The target is ferrous iron transport protein A.

Target sequence: MPDRNNHMTLAELRNGMRADITAMNASDPGIIRLMTLGLVEGVAVEFRNAAIGGDPIEVSVFGASVSVRLDQARQIEVSPLEP

Starting binder: SLDKIEEFLEKADEIIDKNRGDRKVLLKIQKGLQKLLEFFAYIEEQKSGGKPPPEPPFEFDNKVDFEKMSEEDLFFLLKARIKMLKRQVKKLSQ

Here is the predicted structure of the unmutated complex.
Amino acid sequence: MPDRNNHMTLAELRNGMRADITAMNASDPGIIRLMTLGLVEGVAVEFRNAAIGGDPIEVSVFGASVSVRLDQARQIEVSPLEP
Amino acid sequence: SLDKIEEFLEKADEIIDKNRGDRKVLLKIQKGLQKLLEFFAYIEEQKSGGKPPPEPPFEFDNKVDFEKMSEEDLFFLLKARIKMLKRQVKKLSQ
Repeated sequence: MPDRNNHMTLAELRNGMRADITAMNASDPGIIRLMTLGLVEGVAVEFRNAAIGGDPIEVSVFGASVSVRLDQARQIEVSPLEP
Repeated sequence: SLDKIEEFLEKADEIIDKNRGDRKVLLKIQKGLQKLLEFFAYIEEQKSGGKPPPEPPFEFDNKVDFEKMSEEDLFFLLKARIKMLKRQVKKLSQ
């Protein structure tokens, strides 16, 4: 019986969660701009914080913070990592 | 040309493999890859007829400091970026 594909995006990370980036929409200039900041497929990210109102979120990439707006975070697929 | 970009990526891949403990070399390659990523972002903006993304996020530091990265992390980032850029070049050359 095949598993249901439980699509998870960067927008769904919460406190203490880490994940690997599995796909990014390279046809969206905003997503490519995030790539210039260090987010690429295969890279681990960790949820750090969210602004008041929950948007944007702050994630850690290579030990540094990167802000991501939720409408962009929904375009970045991730796979959760175990602690 | 795409051929020149592909040649650069192959050479960059070799250089970082041969110099993975040399921070100065890795940072130099990173700057070149950064410019190439910005070029592809520009191309994708032109294709969409689209406008730049709205305002930048306002409350968090929006910058990875590549000069403070460990050599191991920097090497991993460069390999990932080269892999992604090679994929973009293949996509454009079809």

All structures and binding outcomes here are computational predictions, and none has been measured.

The first variant combines P56F, in a binder loop, with Q88L, in helix 3. Predicted affinity declines from the baseline, which is the starting design. Neither design settles into a reliable position on the target, so contacts cannot explain the difference. Both substitutions are dropped.

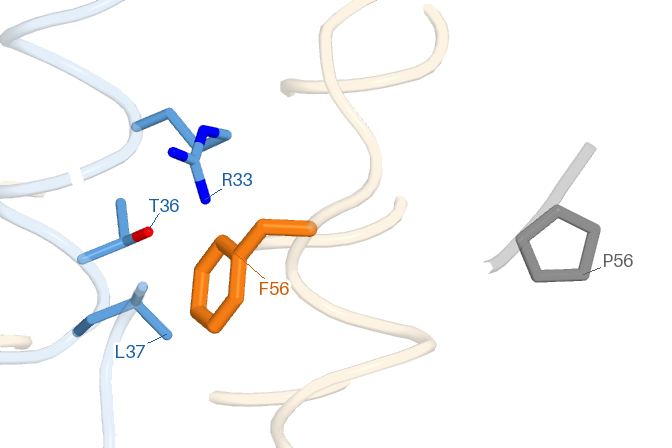
P56F is shown near target Arg33, Thr36 and Leu37, with the old binder laid onto the new pose, the old side chain gray, the new one orange and target residues blue. Throughout, dashed lines are the polar contacts of just the one model drawn; the description keeps to bonds found in a majority of the models.

In the variant with loop substitutions F58E and F60E, predicted recognition of the target is greatly improved. A defined binding mode appears, yet neither glutamate makes a lasting contact with the target. Replacing two greasy rings with soluble carboxylates may change how the loop lies, or remove a competing sticky patch. This variant becomes the baseline.

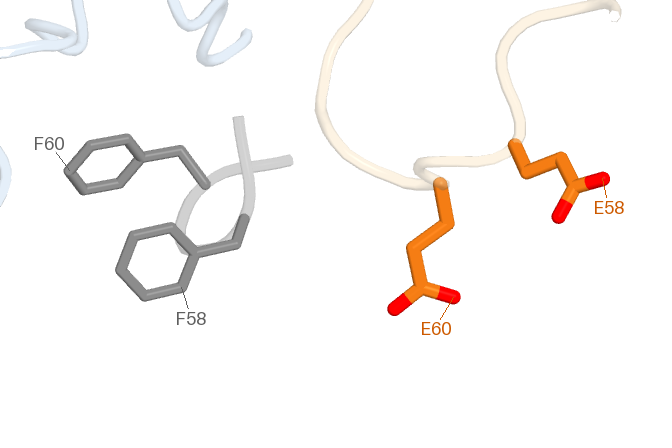
F58E and F60E are shown with the old binder laid onto the new pose and no target residue close enough to draw.

K47M with A80L leaves the binder's predicted hold much looser. No dependable binding mode remains. Binder Lys47 has no regular partner in the baseline, whereas Ala80 sits against target Val40, where a leucine may not fit. The baseline stands.

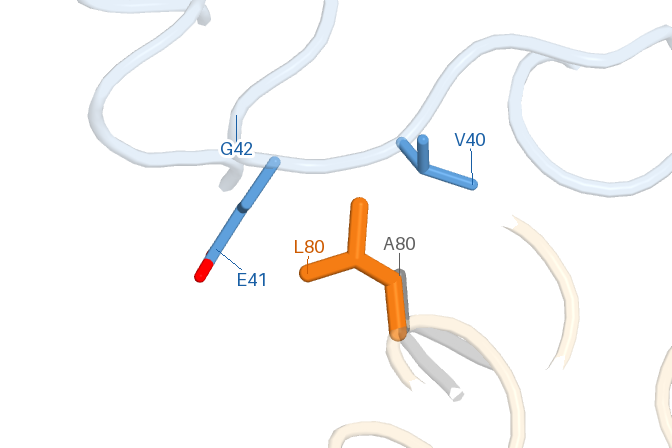
A80L is shown by target Val40, Glu41 and Gly42, with the variant laid onto the earlier pose.

With L37Y, P54F, M69F and D73E, the binder is predicted to fall far short of the baseline. Its placement becomes uncertain. In the baseline, binder Leu37 nestles among target Ile32, Met35 and Thr36, while Met69 and Asp73 meet target Phe62. All three grow larger, so crowding is plausible, though no single culprit can be named.

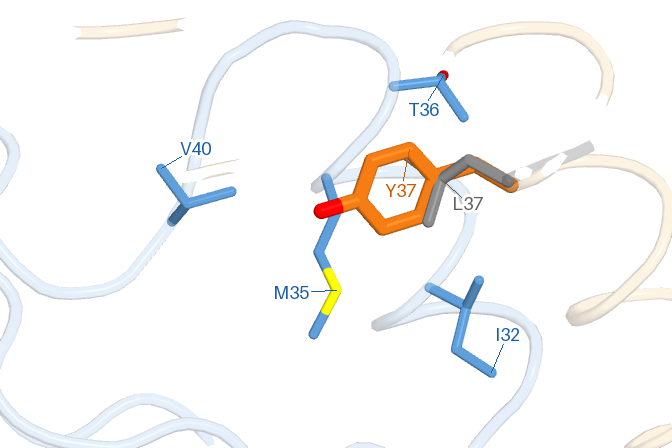
L37Y is shown with target Ile32, Met35, Thr36 and Val40.

The variant carrying A41Y, E45Q, F66L and Q88E should bind far less avidly than the baseline. The model cannot place it with confidence. Binder Ala41 normally lies against target Ile32 and Arg33, which may leave little room for a ring, and glutamine at 45 lacks the charge that lets Glu45 form a salt bridge with that arginine. The other two positions only graze the target.

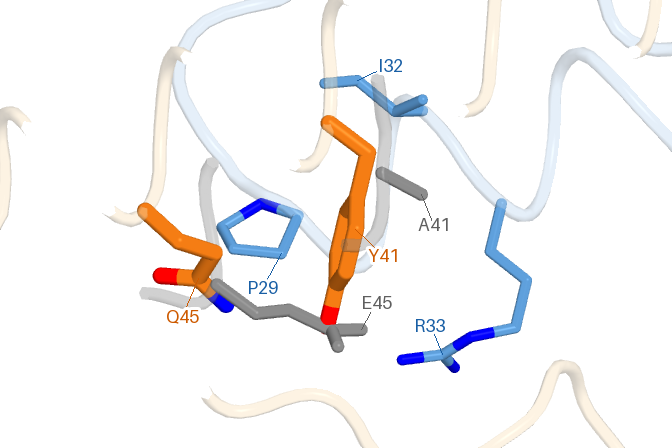
A41Y and E45Q are shown with target Pro29, Ile32 and Arg33.

Relative to the baseline, A41D, D65F, A80L and K91H make the predicted interaction much weaker. Again there is no trustworthy docked structure. Both interface alanines are enlarged, with position 41 now bringing a charge toward target Ile32. Histidine may also be too short to keep the hydrogen bond from binder Lys91 to target Ser27.

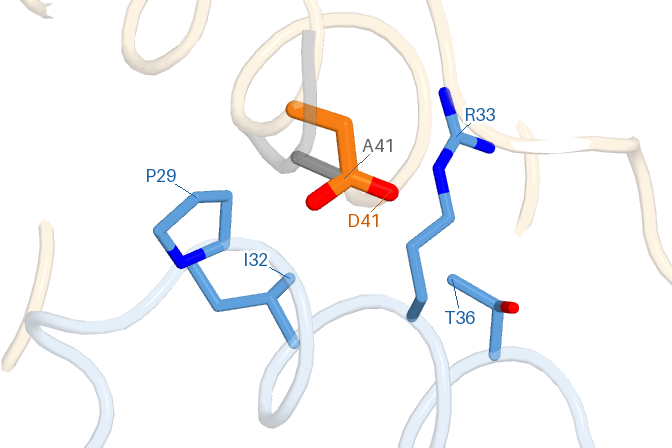
A41D is shown by target Pro29, Ile32, Arg33 and Thr36, with the variant laid onto the earlier pose.

For F40Y with R81K, predicted affinity drops sharply. Binder Tyr40 makes fuller contact with target Ile32 than phenylalanine does. However, Arg81 donates hydrogen bonds to the backbone of target Met35 and Thr36, and lysine merely brushes those residues. Binder Gln34 and Val64 lose hydrogen bonds too. Leaving the target's backbone without partners could be costly, although the tyrosine may share the blame.

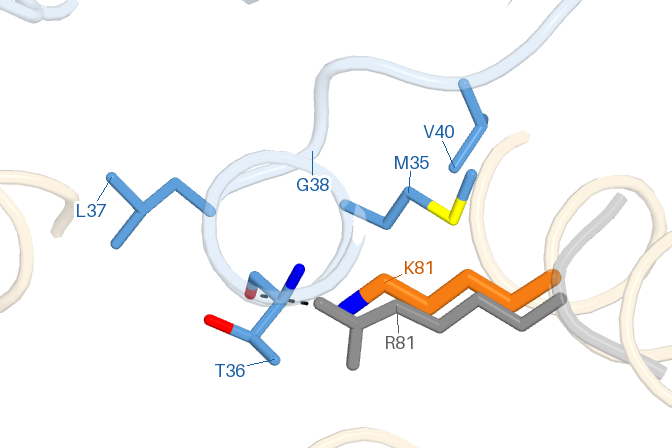
R81K is shown with target Met35, Thr36, Leu37, Gly38 and Val40.

In the variant with L37I, E44K, V64L and R87Q, modelled recognition is far poorer than in the baseline. The binding mode is no longer well defined. Glutamine removes the charge that pairs binder Arg87 with target Glu41, and the charge at 44 reverses beside target Pro29 and Ile32. Even the conservative changes reshape close contacts, including that of binder Val64 with target Leu37, Gly38, Val61 and Phe62.

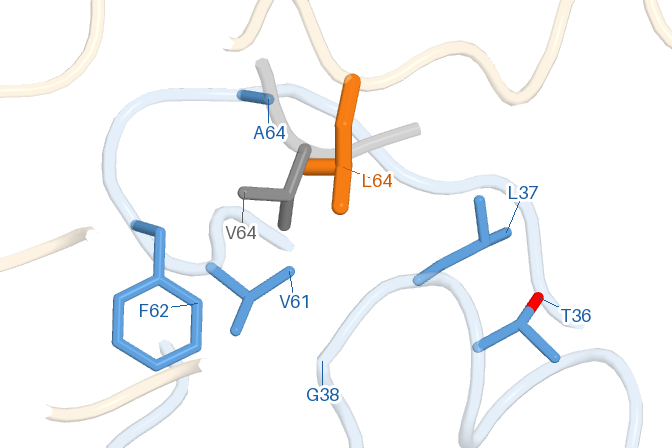
V64L is shown with target Thr36, Leu37, Gly38, Val61, Phe62 and Ala64.

E6L, R23K, L37E and E44A together greatly loosen the predicted hold. Binder positions 6 and 23 have no steady partners before or after. Glu37 loses target Met35 and puts a carboxylate against a largely nonpolar surface, while Ala44 reaches target Pro29 but no longer Ile32. Poorer coverage of this hydrophobic patch is a likely cause.

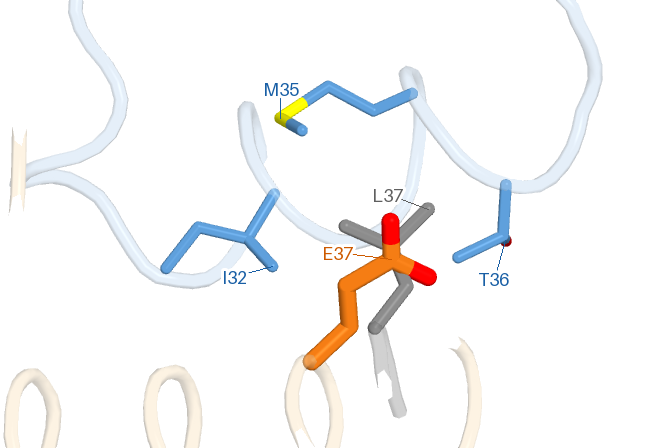
L37E is shown with target Ile32, Met35 and Thr36.

Given E38H and M84E, the binder is expected to underperform the baseline badly. Binder His38 rests on target Thr36. Glu84 still meets target Met35, as methionine does, and adds Val40, but its charge now lies close to target Glu41. Repulsion between the carboxylates probably contributes. The hydrogen bond from binder Asn62 to the backbone of target Ser67 also disappears.

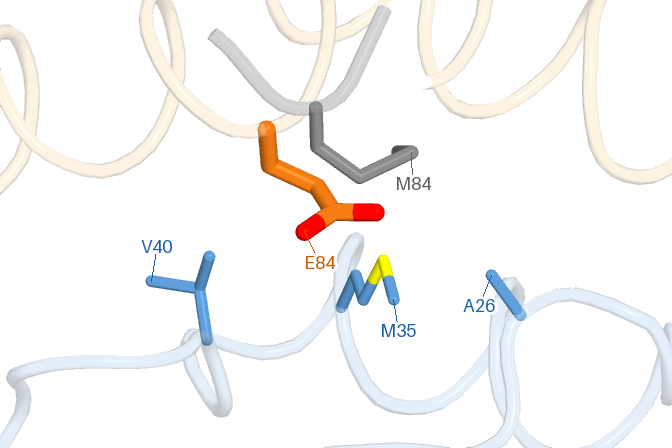
M84E is shown with target Ala26, Met35 and Val40.

The variant with Q34S, E44N, E45Q and L77M should bind much less avidly. It has no reliable placement. Serine may be too short to reproduce the hydrogen bond from binder Gln34 to the backbone of target Thr36, and position 45 again loses the charge that suits target Arg33. Meanwhile, a more flexible side chain replaces binder Leu77 against target Val40 and Phe62.

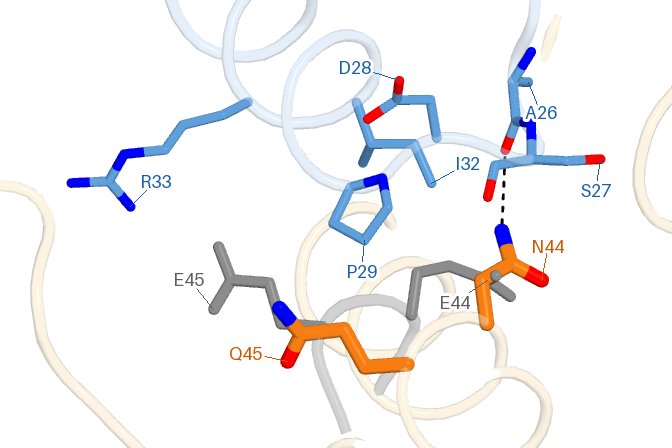
E44N and E45Q are shown with target Ala26, Ser27, Asp28, Pro29, Ile32 and Arg33.

L37W, E38A, E45A and K63V make the modelled interaction far weaker than the baseline's. Docking is again uncertain. Tryptophan may overfill the space that binder Leu37 occupies, and both glutamates near target Arg33 are gone. Binder Lys63, which leans on target Leu37, is shortened as well.

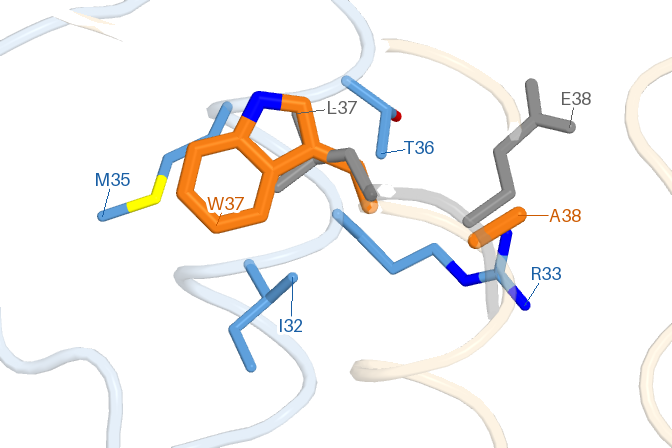
L37W and E38A are shown by target Ile32, Arg33, Met35 and Thr36, with the variant laid onto the earlier pose.

For Q34G, K35A, L37F and E44A, computed affinity declines steeply. Binder Gly34 cannot supply glutamine's side-chain hydrogen bond and hardly reaches target Thr36. Phe37 and Ala44 both lose target Ile32, and binder Lys63 and Val64 lose target Leu37. A new salt bridge from binder Glu38 to target Arg33 apparently cannot make up for the thinner packing.

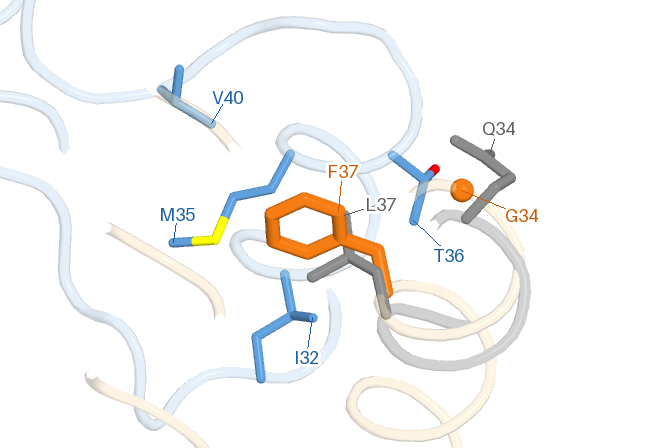
L37F and Q34G are shown with target Ile32, Met35, Thr36 and Val40.

With Q34G and Q88L, predicted recognition is much poorer than in the baseline. Binder Leu88 settles against target Ala26, but Gly34 again gives up the hydrogen bond and most of the contact with target Thr36. Glycine also tends to destabilize helices, which makes it the likelier cause, although it is not tested alone.

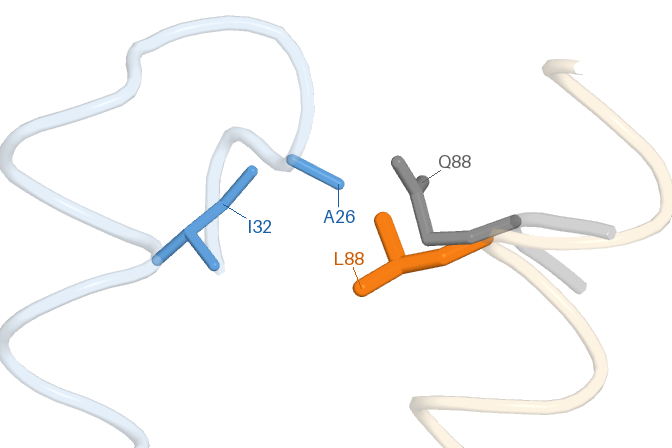
Q88L is shown with target Ala26 and Ile32.

E38M, L77R, R81Y and K91A leave the expected hold far looser. No convincing complex emerges. Arginine brings a charge to the spot where binder Leu77 meets nonpolar target Val40 and Phe62. The substitutions at 81 and 91 also remove the side chains that hydrogen-bond to target Met35, Thr36 and Ser27.

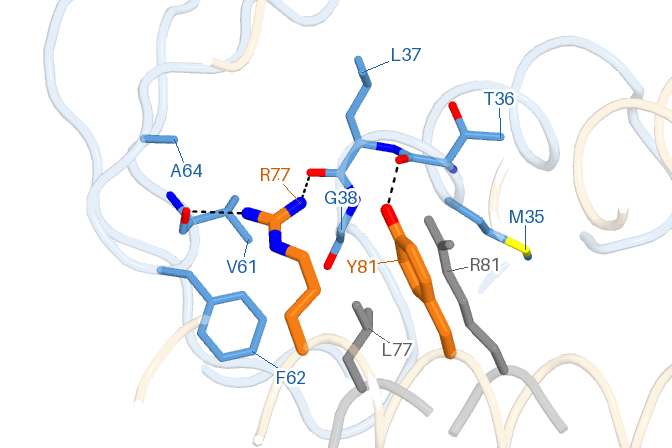
R81Y and L77R are shown with target Met35, Thr36, Leu37, Gly38, Val61, Phe62 and Ala64.

With E44A and F76Y, the binder is predicted to perform far below the baseline. Binder Phe76 lies across target Val40, Gly42, Val43 and Phe62, whereas Tyr76 keeps no steady contact at all. Burying a hydroxyl without a partner is costly, which may explain why the ring disengages. Ala44 again loses target Ile32, so both changes are suspect.

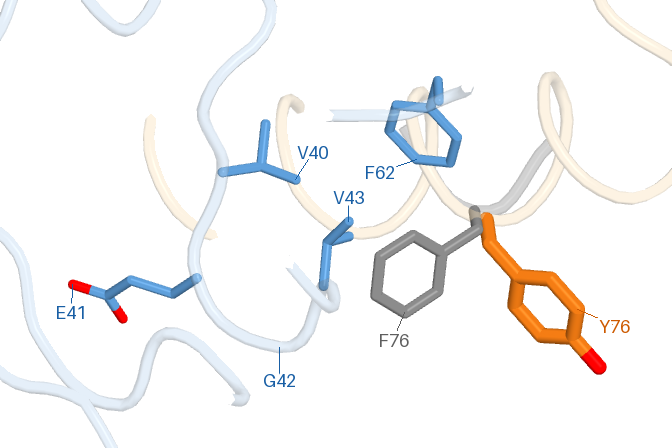
F76Y is shown with target Val40, Glu41, Gly42, Val43 and Phe62.

The variant carrying L37M, E44I, S48G and N62R should bind far less avidly than the baseline. Its position on the target is unresolved. It alters two binder residues that cover target Ile32, puts glycine into helix 2, and swaps the compact Asn62, which bonds to the backbone of target Ser67, for a long cation. Their effects cannot be separated.

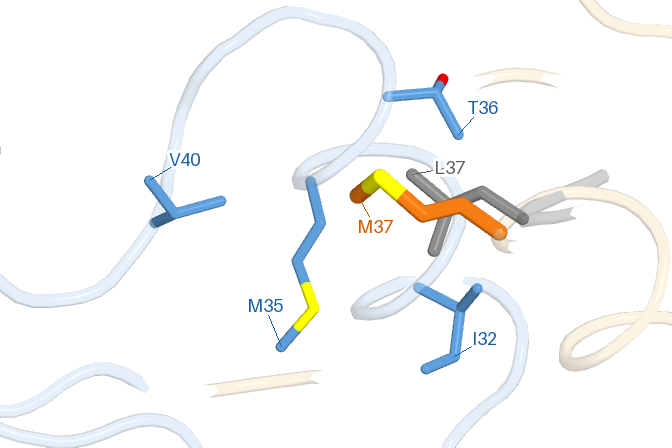
L37M is shown with target Ile32, Met35, Thr36 and Val40.

Relative to the baseline, K11E, D13E, R81Q and Q88L make the predicted interaction stronger. Binder Gln81 keeps the backbone hydrogen bond to target Met35, which lysine loses, but not the one to Thr36. Leu88 only skims target Ala26, and the helix 1 glutamates have no steady partners. Binder Phe40, Ala41 and Glu44 gain packing on target Ile32, Pro29 and Ser27, respectively, which may explain the gain.

Binder Gln34 and Val64 lose their hydrogen bonds and Lys63 its contact with target Leu37, so these losses alone are unlikely to explain the earlier declines. No substitution can be credited individually, and all four are kept.

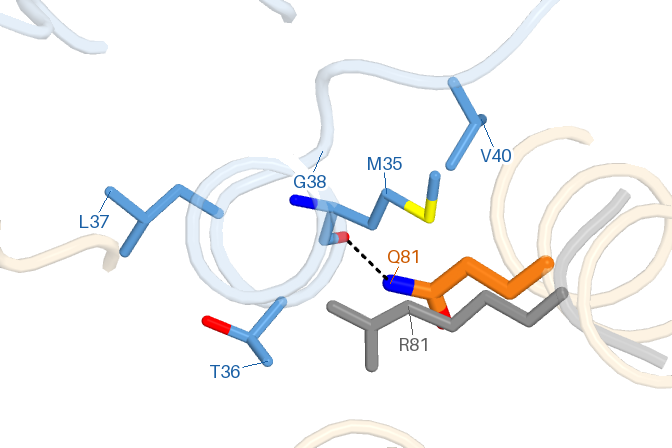
R81Q is shown with target Met35, Thr36, Leu37, Gly38 and Val40.

This variant is the best overall and is predicted to bind far better than the start. It carries K11E, D13E, F58E, F60E, R81Q and Q88L.

Final binder: SLDKIEEFLEEAEEIIDKNRGDRKVLLKIQKGLQKLLEFFAYIEEQKSGGKPPPEPPEEEDNKVDFEKMSEEDLFFLLKAQIKMLKRLVKKLSQ

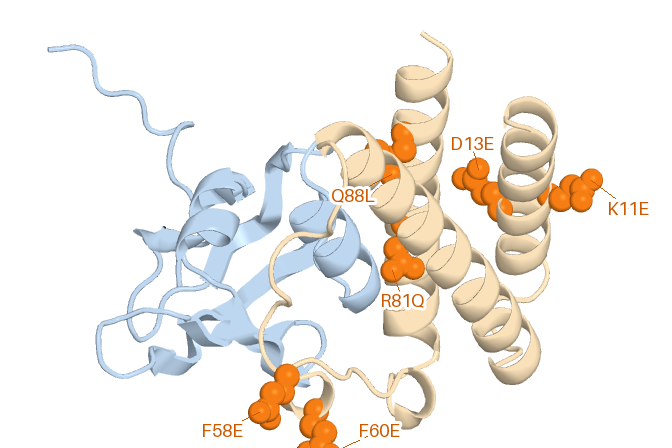
The final complex is shown with the target pale blue, the binder pale orange and the side chains that differ from the start as orange spheres.

The predictions favor close, mostly nonpolar packing from two binder helices and a loop. On helix 2, Gln34, Leu37, Phe40, a small Ala41 and a long Glu44 cover target Pro29, Ile32, Met35 and Thr36. On helix 3, hydrophobic Phe76, Leu77 and Met84 span the surface around target Val40, Val43 and Phe62, with position 80 kept small. From the loop, Val64 meets target Leu37 and Met69 meets Phe62.

The favored polar partners are binder Glu45 for target Arg33, Arg87 for target Glu41, and Lys91 for target Ser27. Binder Asn62 and a donor at 81, glutamine or arginine, engage the target backbone at Ser67 and Met35. Away from the interface, the glutamate pair at 58 and 60 is preferred to phenylalanines.

Because every variant changes several residues, the cautions are inferences. The predictions disfavor bulk at binder positions 41 and 80, replacement of Leu37, charge at 77, an acid at 84 and a hydroxyl on Phe76. They also disfavor shortening Gln34 or Glu44 and neutralizing either salt bridge.